# An antibody against the phosphohistidine phosphatase SixA

An arginine sits near the end of one helix of SixA, offering a positive tip, a long hydrocarbon stem and a backbone that can hydrogen bond. Glutamates and small hydrophobic residues lie nearby. Here we follow an antibody Fv at this site, comparing each mutant with the current lead, the best design so far. All structures and outcomes are computed, so they are plausible predictions that no experiment has checked.

SixA sequence: MPVLILARHAKAEAEGPRDFERSLNAKGLTQAVEAGAEIAERWSPDVAIASAARRTVQTGQAVVEAVNRNNGEPETGTGLELRQDESLYNGGVEDWIDAINSIPADSQCAYIVGHQPTVAEVVGHLSSSSGVPDEFRPSSLAVFTLESWDIEPGNYPEPELRVFLGV

Starting antibody: VH: QVQLQQSGPGLVKPSGTLSLTCAVSGAPFRRVDLYSWVRQSPGRGLEWIGGILLSGITYYSPSLKSRVTMSVDQPKNQFSLHLTSVTAADTAVYYCARSSGLRTYWGQGTLVTVSS VL: DIQLTQSPSSLSVSVGDRVTITCRASQAISFYIAWYQQKPGKAPKLLLYATHILESGVPSRFSGSGSGTDFTLTISSLQPEDFATYYCQHYYLRIFFGGGTKVEIK

Here is the predicted structure of the unmutated complex.
Amino acid sequence: MPVLILARHAKAEAEGPRDFERSLNAKGLTQAVEAGAEIAERWSPDVAIASAARRTVQTGQAVVEAVNRNNGEPETGTGLELRQDESLYNGGVEDWIDAINSIPADSQCAYIVGHQPTVAEVVGHLSSSSGVPDEFRPSSLAVFTLESWDIEPGNYPEPELRVFLGV
Amino acid sequence: QVQLQQSGPGLVKPSGTLSLTCAVSGAPFRRVDLYSWVRQSPGRGLEWIGGILLSGITYYSPSLKSRVTMSVDQPKNQFSLHLTSVTAADTAVYYCARSSGLRTYWGQGTLVTVSS
Amino acid sequence: DIQLTQSPSSLSVSVGDRVTITCRASQAISFYIAWYQQKPGKAPKLLLYATHILESGVPSRFSGSGSGTDFTLTISSLQPEDFATYYCQHYYLRIFFGGGTKVEIK
Repeated sequence: MPVLILARHAKAEAEGPRDFERSLNAKGLTQAVEAGAEIAERWSPDVAIASAARRTVQTGQAVVEAVNRNNGEPETGTGLELRQDESLYNGGVEDWIDAINSIPADSQCAYIVGHQPTVAEVVGHLSSSSGVPDEFRPSSLAVFTLESWDIEPGNYPEPELRVFLGV
Repeated sequence: QVQLQQSGPGLVKPSGTLSLTCAVSGAPFRRVDLYSWVRQSPGRGLEWIGGILLSGITYYSPSLKSRVTMSVDQPKNQFSLHLTSVTAADTAVYYCARSSGLRTYWGQGTLVTVSS
Repeated sequence: DIQLTQSPSSLSVSVGDRVTITCRASQAISFYIAWYQQKPGKAPKLLLYATHILESGVPSRFSGSGSGTDFTLTISSLQPEDFATYYCQHYYLRIFFGGGTKVEIK
């Protein structure tokens, strides 16, 4: 059964040259590394998609690095690569659904990282209950087990929720 | 605090085997961390020799690959370097290192001299 | 393999000078750049990691920036203890070092 991981980027610097270019801070980098280690160990994504903002790319790249290390992949591009999706930066739920629909039918696990509040809205859109907390903190994951990549809103059990302290 | 402590002989005869061990304390071994050896010959820059993952997968520098073996002993929190058929060109300060996505922790360094 | 080209290879500077050292990668390497300071007879000391994050205890006169293939280390006002050799490092699945930049007294 396919696994879908919906994630909020890890903690970012409060300021940067532009919002799009804000980097993860030291805590956020630790959160991303912790999340990447657990994601690689437990689910091992074969698809990774990130909003094109620097903080979401950095979060996703830490996950991709962990997956590739766990699989022993060289840095020559033979392993998992992070796909950047500009529509996820200022997009809504529909843009996330489009990204999910782009996942190959034979994928076993897909990871998608973006921004609040939209990531929490996507989680609520898929879930059969309202168990998702309003506060989807930096580094949070929502993990859905699906029957197929043909998404049916409101039809999935409450996802597994994870957050990483970055300590 | 993650700390790396090196041990091993500082003098090796030509054609012999250089053997060093690195003990890691302050944090357990992790599958996603790289455990590396780096060397620096007199008056030269830093040269990565290779690294090993907890799974046993190794990455060796192409120029040294035929002579290098690395191993990890997780119960002892140690990882090791073996470099065979050494010559004077292998005289260097050798460092062990533990790398994550955030940073690299270094051992204290060991000067290994290859001499009769 | 990725190659890191540091420039300049050496600098002659005075206390109080602003120092900029560059590290250019042969291909795009994201944010996985660290900078080290090394004094004779000592192990390399980490200054910055992840392009811009200062290691604990490193003075704020050190800063880092860059993206893609071009990265910099800046010392805003050089101090006497900053005369050393500086290395950039890329770390991902393998480790790559720049050739070093020696910063010495003019």

Heavy-chain residues carry the prefix H: and light-chain residues L:, numbered sequentially along each chain. Residues without a prefix, such as that arginine, R69, belong to SixA.

## The CDR3 loops and CDR-L2

Suppose we introduce L:L93->D. Is binding predicted to drop? Yes, and the mutant has no reliable pose. The CDR-L3 leucine lies against N68, R69, P74 and E75. Aspartate would remove hydrophobic surface and put a negative charge near E75, though without a trustworthy structure that explanation is a guess.

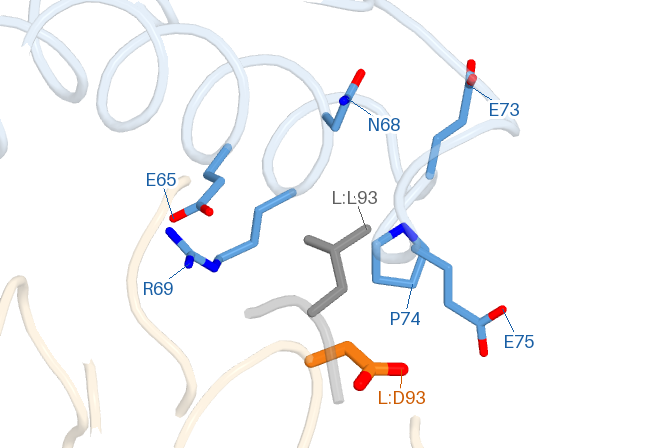
L:L93->D near R69, P74 and E75, with the old side chain gray, the new one orange and target residues blue, as in all the close-ups. Here and below, any dashes link polar atoms that lie close in one sampled model; the description keeps to bonds found in a majority of the models.

Does H:S99->V bind more tightly or more loosely than the current lead? More tightly, the model predicts. This CDR-H3 serine only grazes R69, whereas valine rests against it, probably because its methyl groups suit the arginine's stem. H:V32 also reaches N70, and L:Y92 gains a hydrogen bond to the E65 backbone. We keep the valine.

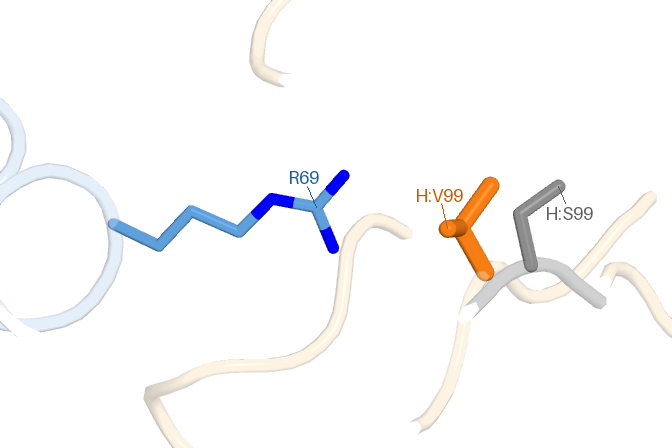
H:S99->V beside R69.

Is L:H52->F bad news for binding? No, predicted binding rises. The CDR-L2 histidine skims E13, L24 and L29, while phenylalanine settles against A26 and L29. A nonpolar ring seems a better match for these hydrophobic helix residues. Several contacts elsewhere rearrange, and this mutant becomes the current lead.

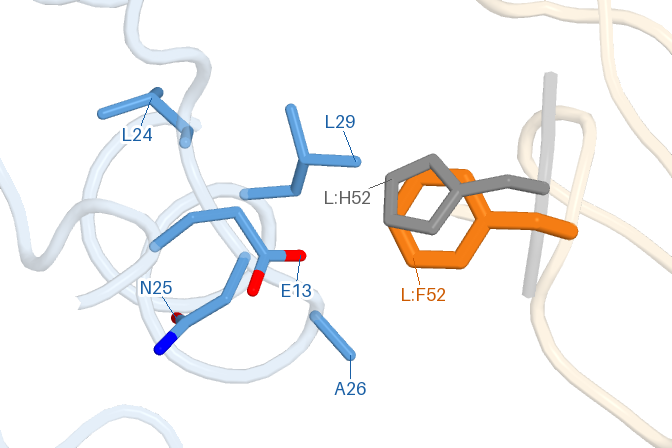
L:H52->F with E13, L24, N25, A26 and L29.

What does L:Y92->F do to binding? Predicted binding is essentially unaltered. The CDR-L3 tyrosine hydrogen bonds to the E65 backbone and lies against E65, R69 and E75. Phenylalanine loses that bond but retains the packing and its own backbone bond to R69, and adds P74. The ring appears to matter more than the hydroxyl here. Tyrosine stays.

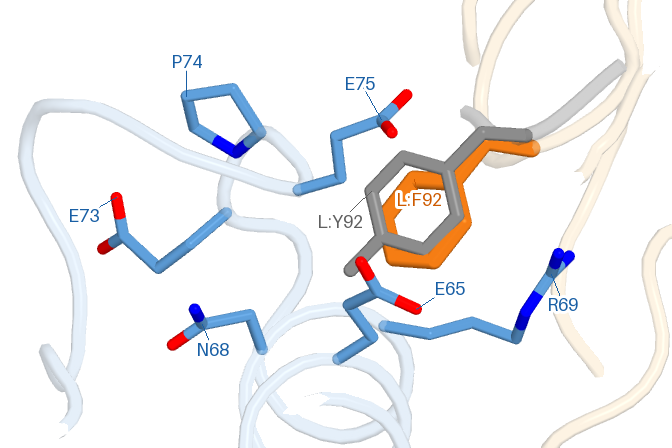
L:Y92->F among E65, R69, P74 and E75.

## The helix face at L29 and V33

Would L:F31->I be a gain or a loss? A predicted gain. In CDR-L1, phenylalanine touches L29 and V33, while isoleucine touches only L29. Elsewhere, H:V99 gains a backbone hydrogen bond to R69 and L:L93 reaches G72, though H:R31 loses its bond to N70 and H:Y59 lets go of G72. Perhaps the smaller side chain lets the antibody seat better. Isoleucine is carried forward.

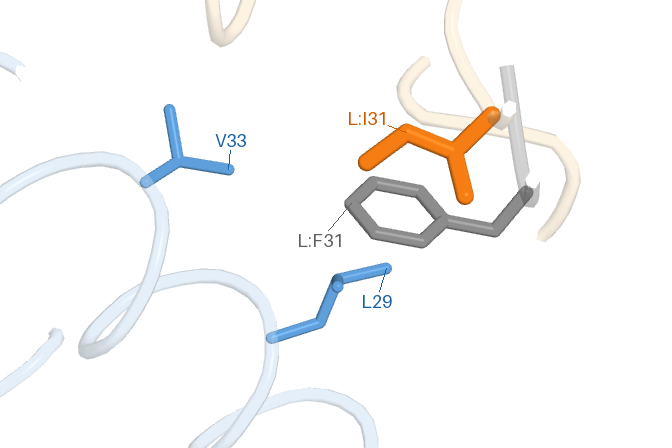
L:F31->I next to L29 and V33.

If we make H:L102->W, is binding expected to fall? Yes, sharply. The CDR-H3 leucine fits against T30 and V33, but tryptophan meets L29 instead and the whole pose shifts. Some heavy-chain contacts form, while L:S30 loses its hydrogen bonds to E65 and E75, and H:V32 leaves E41. The indole is probably too large for the leucine's space.

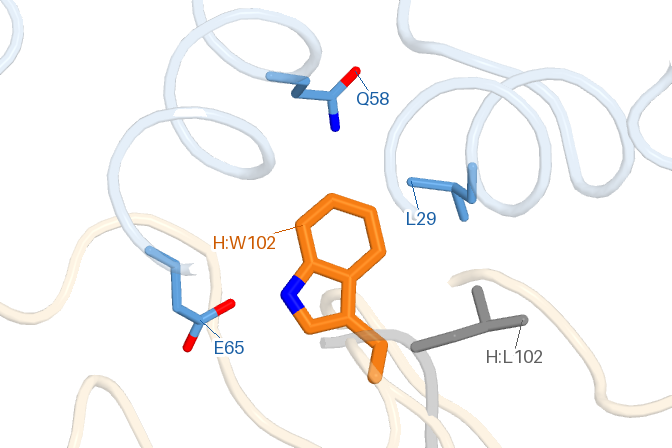
H:L102->W with L29, Q58 and E65, the old binder laid onto the new pose.

## Around R69 and the acidic patch

Is the hold on SixA tighter or looser with H:L34->V? Tighter, by prediction. Leucine and valine at this CDR-H1 position both make only glancing contact with R69. H:Y59 regains its hydrogen bond to the G72 backbone, but the contacts do not really explain the improvement. This mutant is now the current lead.

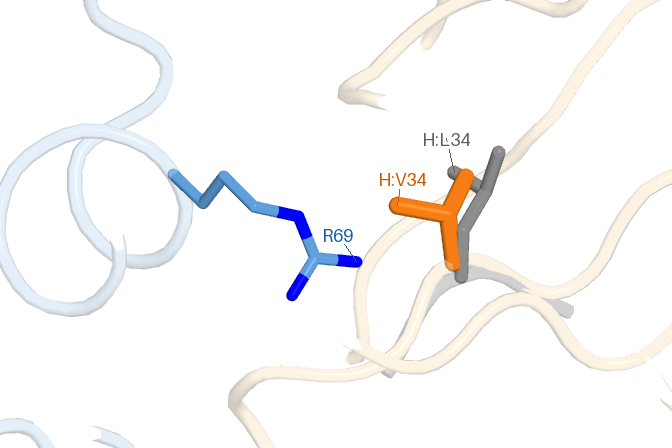
H:L34->V near R69.

Does L:S30->R spell trouble? Yes, predicted binding suffers. The CDR-L1 serine hydrogen bonds to E65 and, through its backbone, to E75, which it also touches. Arginine forms a salt bridge with E65 and reaches Q61, but gives up E75, and L:Y92 loses its bond to the E73 backbone. The charge pair apparently cannot repay the loss of that compact network.

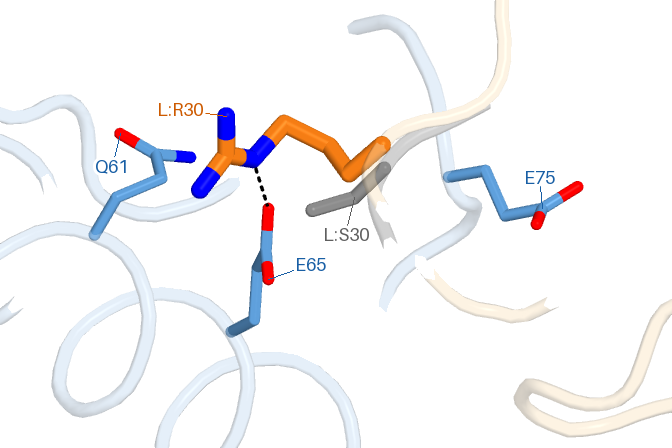
L:S30->R with Q61, E65 and E75.

What is the consequence of H:L53->W? Little change in predicted binding. This CDR-H2 leucine hardly reaches R69, while tryptophan hydrogen bonds to its backbone. H:I57 and CDR-L3 add contacts, but H:R30 no longer lies against E41. There seems to be room for a big ring with no net reward, so leucine remains.

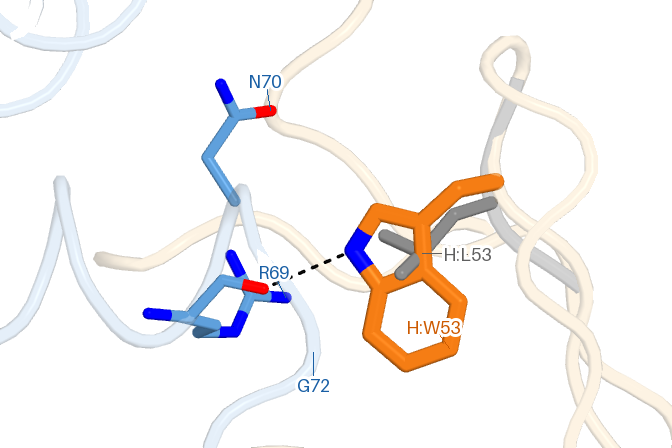
H:L53->W near R69, N70 and G72.

Do we gain or lose with L:Y92->W? We lose, in the model. In the current lead, tyrosine hydrogen bonds to the backbones of E65, R69 and E73. Tryptophan still packs with R69, P74 and E75, but keeps only the E73 bond, and H:V99 also loses its bond to R69. Since phenylalanine was tolerated earlier, bulk is a likelier culprit than the missing hydroxyl. We stay with tyrosine.

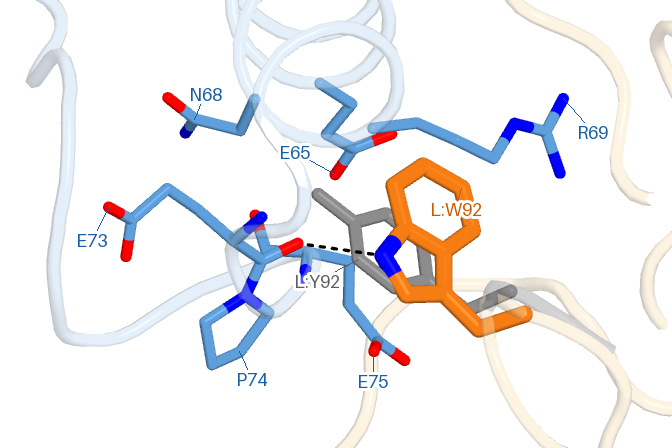
L:Y92->W among E65, R69, E73, P74 and E75.

Assume we swap in L:Y32->F. Is predicted binding weaker? Yes, much weaker. This CDR-L1 tyrosine hydrogen bonds to E65 and lies against E65 and E75. Phenylalanine merely touches E65, and both H:V32 and H:V99 lose their backbone bonds to R69. A hydroxyl is a good donor for a carboxylate, and this one appears to steady the wider interface.

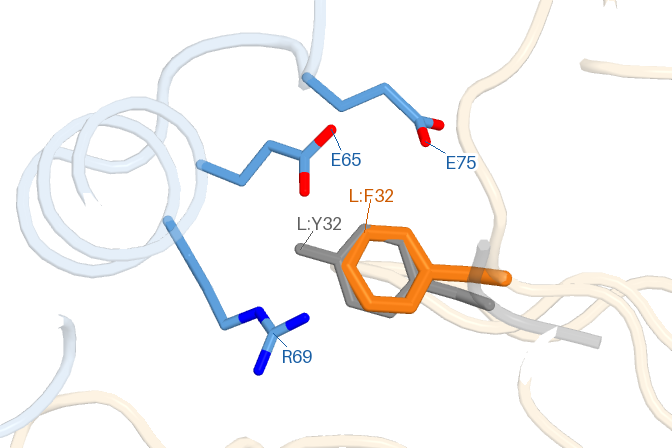
L:Y32->F with E65, R69 and E75.

## The heavy-chain loops and CDR-L1

Does H:Y59->V tighten or loosen binding? Neither, according to the model. The CDR-H2 tyrosine hydrogen bonds to the G72 backbone, while valine makes no lasting contact. L:Y92 also loses its backbone bond to R69, but H:L53 reaches N70 and H:I57 meets N71 and G72, which may compensate. The current lead stands.

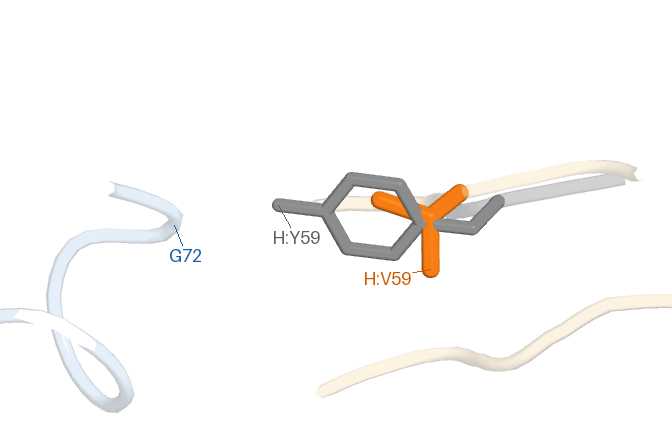
H:Y59->V near G72.

Is H:R31->F bad for binding? No, it is predicted to be neutral. This CDR-H1 residue hydrogen bonds to E41 through its backbone, which phenylalanine does just as arginine did. That probably explains why so different a side chain matters so little. Arginine is retained.

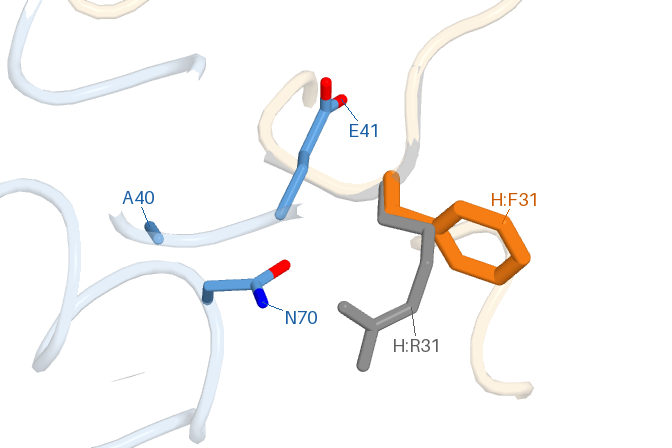
H:R31->F with A40, E41 and N70.

How does H:V32->D affect binding? Predicted binding is reduced. The CDR-H1 valine nestles against A37, E41 and N70, with a backbone hydrogen bond to R69. Aspartate keeps all but the E41 contact, and H:R31 replaces H:R30 against that glutamate. A carboxylate is likely unwelcome between nonpolar A37 and acidic E41, so valine stays.

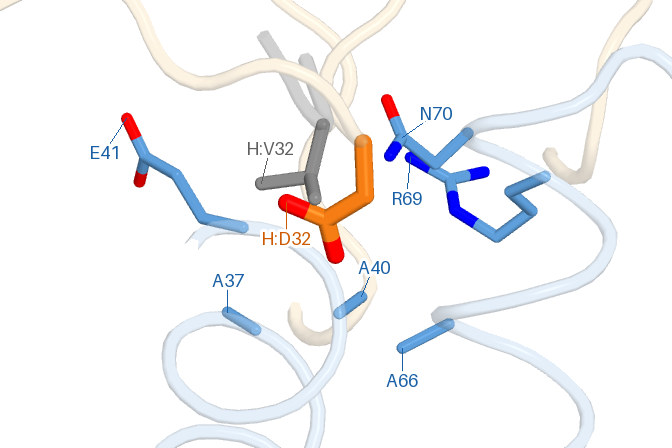
H:V32->D among A37, E41, R69 and N70.

Would L:S30->K count as a gain or a loss? A large predicted loss. Lysine touches E65 but forms neither of serine's hydrogen bonds, to E65 and E75, and L:Y92 again loses the E73 backbone. Like arginine, it seems too long for this network, and the lack of a salt bridge may explain why it fares worse still.

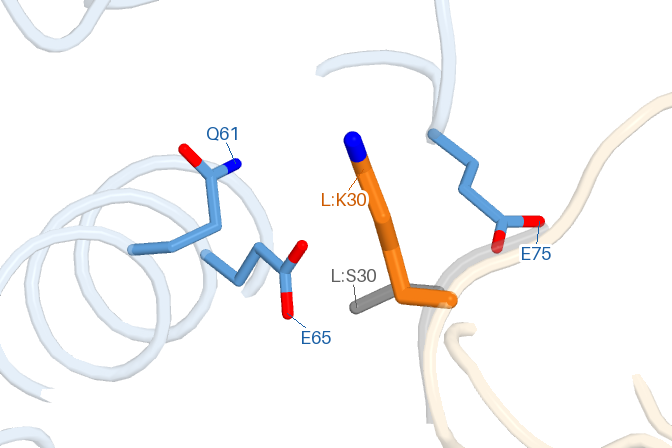
L:S30->K with Q61, E65 and E75.

Suppose we make H:G101->V. Does predicted binding drop? No, it stays about level. The CDR-H3 glycine is only just in reach of V33 and R69, while valine presses against both, and A37 as well. H:V32 and H:S100 gain backbone hydrogen bonds too. Why these additions bring no benefit is unclear from the contacts, and glycine remains.

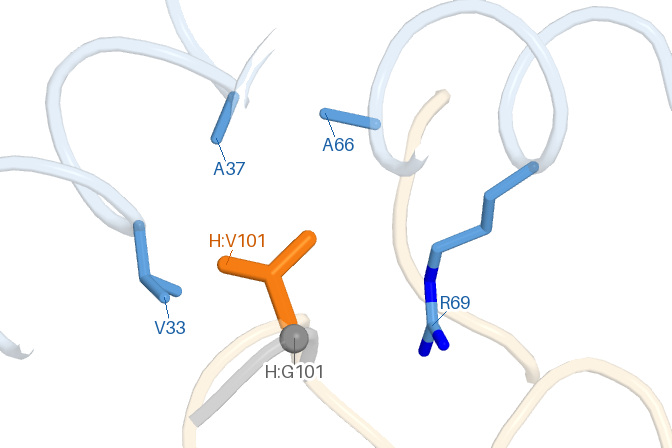
H:G101->V with V33, A37, A66 and R69.

## What SixA wants from a binder

The best design carries H:L34->V, H:S99->V, L:F31->I and L:H52->F. It is predicted to bind far better than the starting antibody, with a confidently modelled interface.

Final antibody: VH: QVQLQQSGPGLVKPSGTLSLTCAVSGAPFRRVDVYSWVRQSPGRGLEWIGGILLSGITYYSPSLKSRVTMSVDQPKNQFSLHLTSVTAADTAVYYCARVSGLRTYWGQGTLVTVSS VL: DIQLTQSPSSLSVSVGDRVTITCRASQAISIYIAWYQQKPGKAPKLLLYATFILESGVPSRFSGSGSGTDFTLTISSLQPEDFATYYCQHYYLRIFFGGGTKVEIK

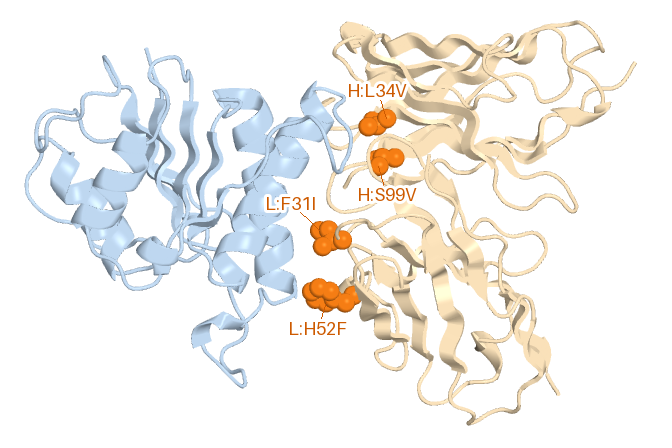
The final complex, with SixA pale blue, the antibody pale orange and the side chains that differ from the start as orange spheres.

On the helix face from A26 to A37, the predictions favor hydrophobic side chains of the right size: L:F52 against A26 and L29, L:I31 against L29, H:L102 against T30 and V33, and H:V32 against A37. Around R69, they favor valine at H:99 and H:34, leucine at L:93, and tyrosine or phenylalanine at L:92, with backbone hydrogen bonds holding the arginine.

At E65 and E75, the predictions favor neutral hydrogen bonding from the small L:S30 and the hydroxyl of L:Y32. The changes tried at H:31, H:53, H:59 and H:101 make little difference, even when they add contacts.

The predictions argue against long, positively charged side chains at L:30, despite the nearby glutamates. They also disfavor aspartate at H:32 or, less certainly, L:93, tryptophan at H:102 or L:92, and removing the hydroxyl from L:Y32.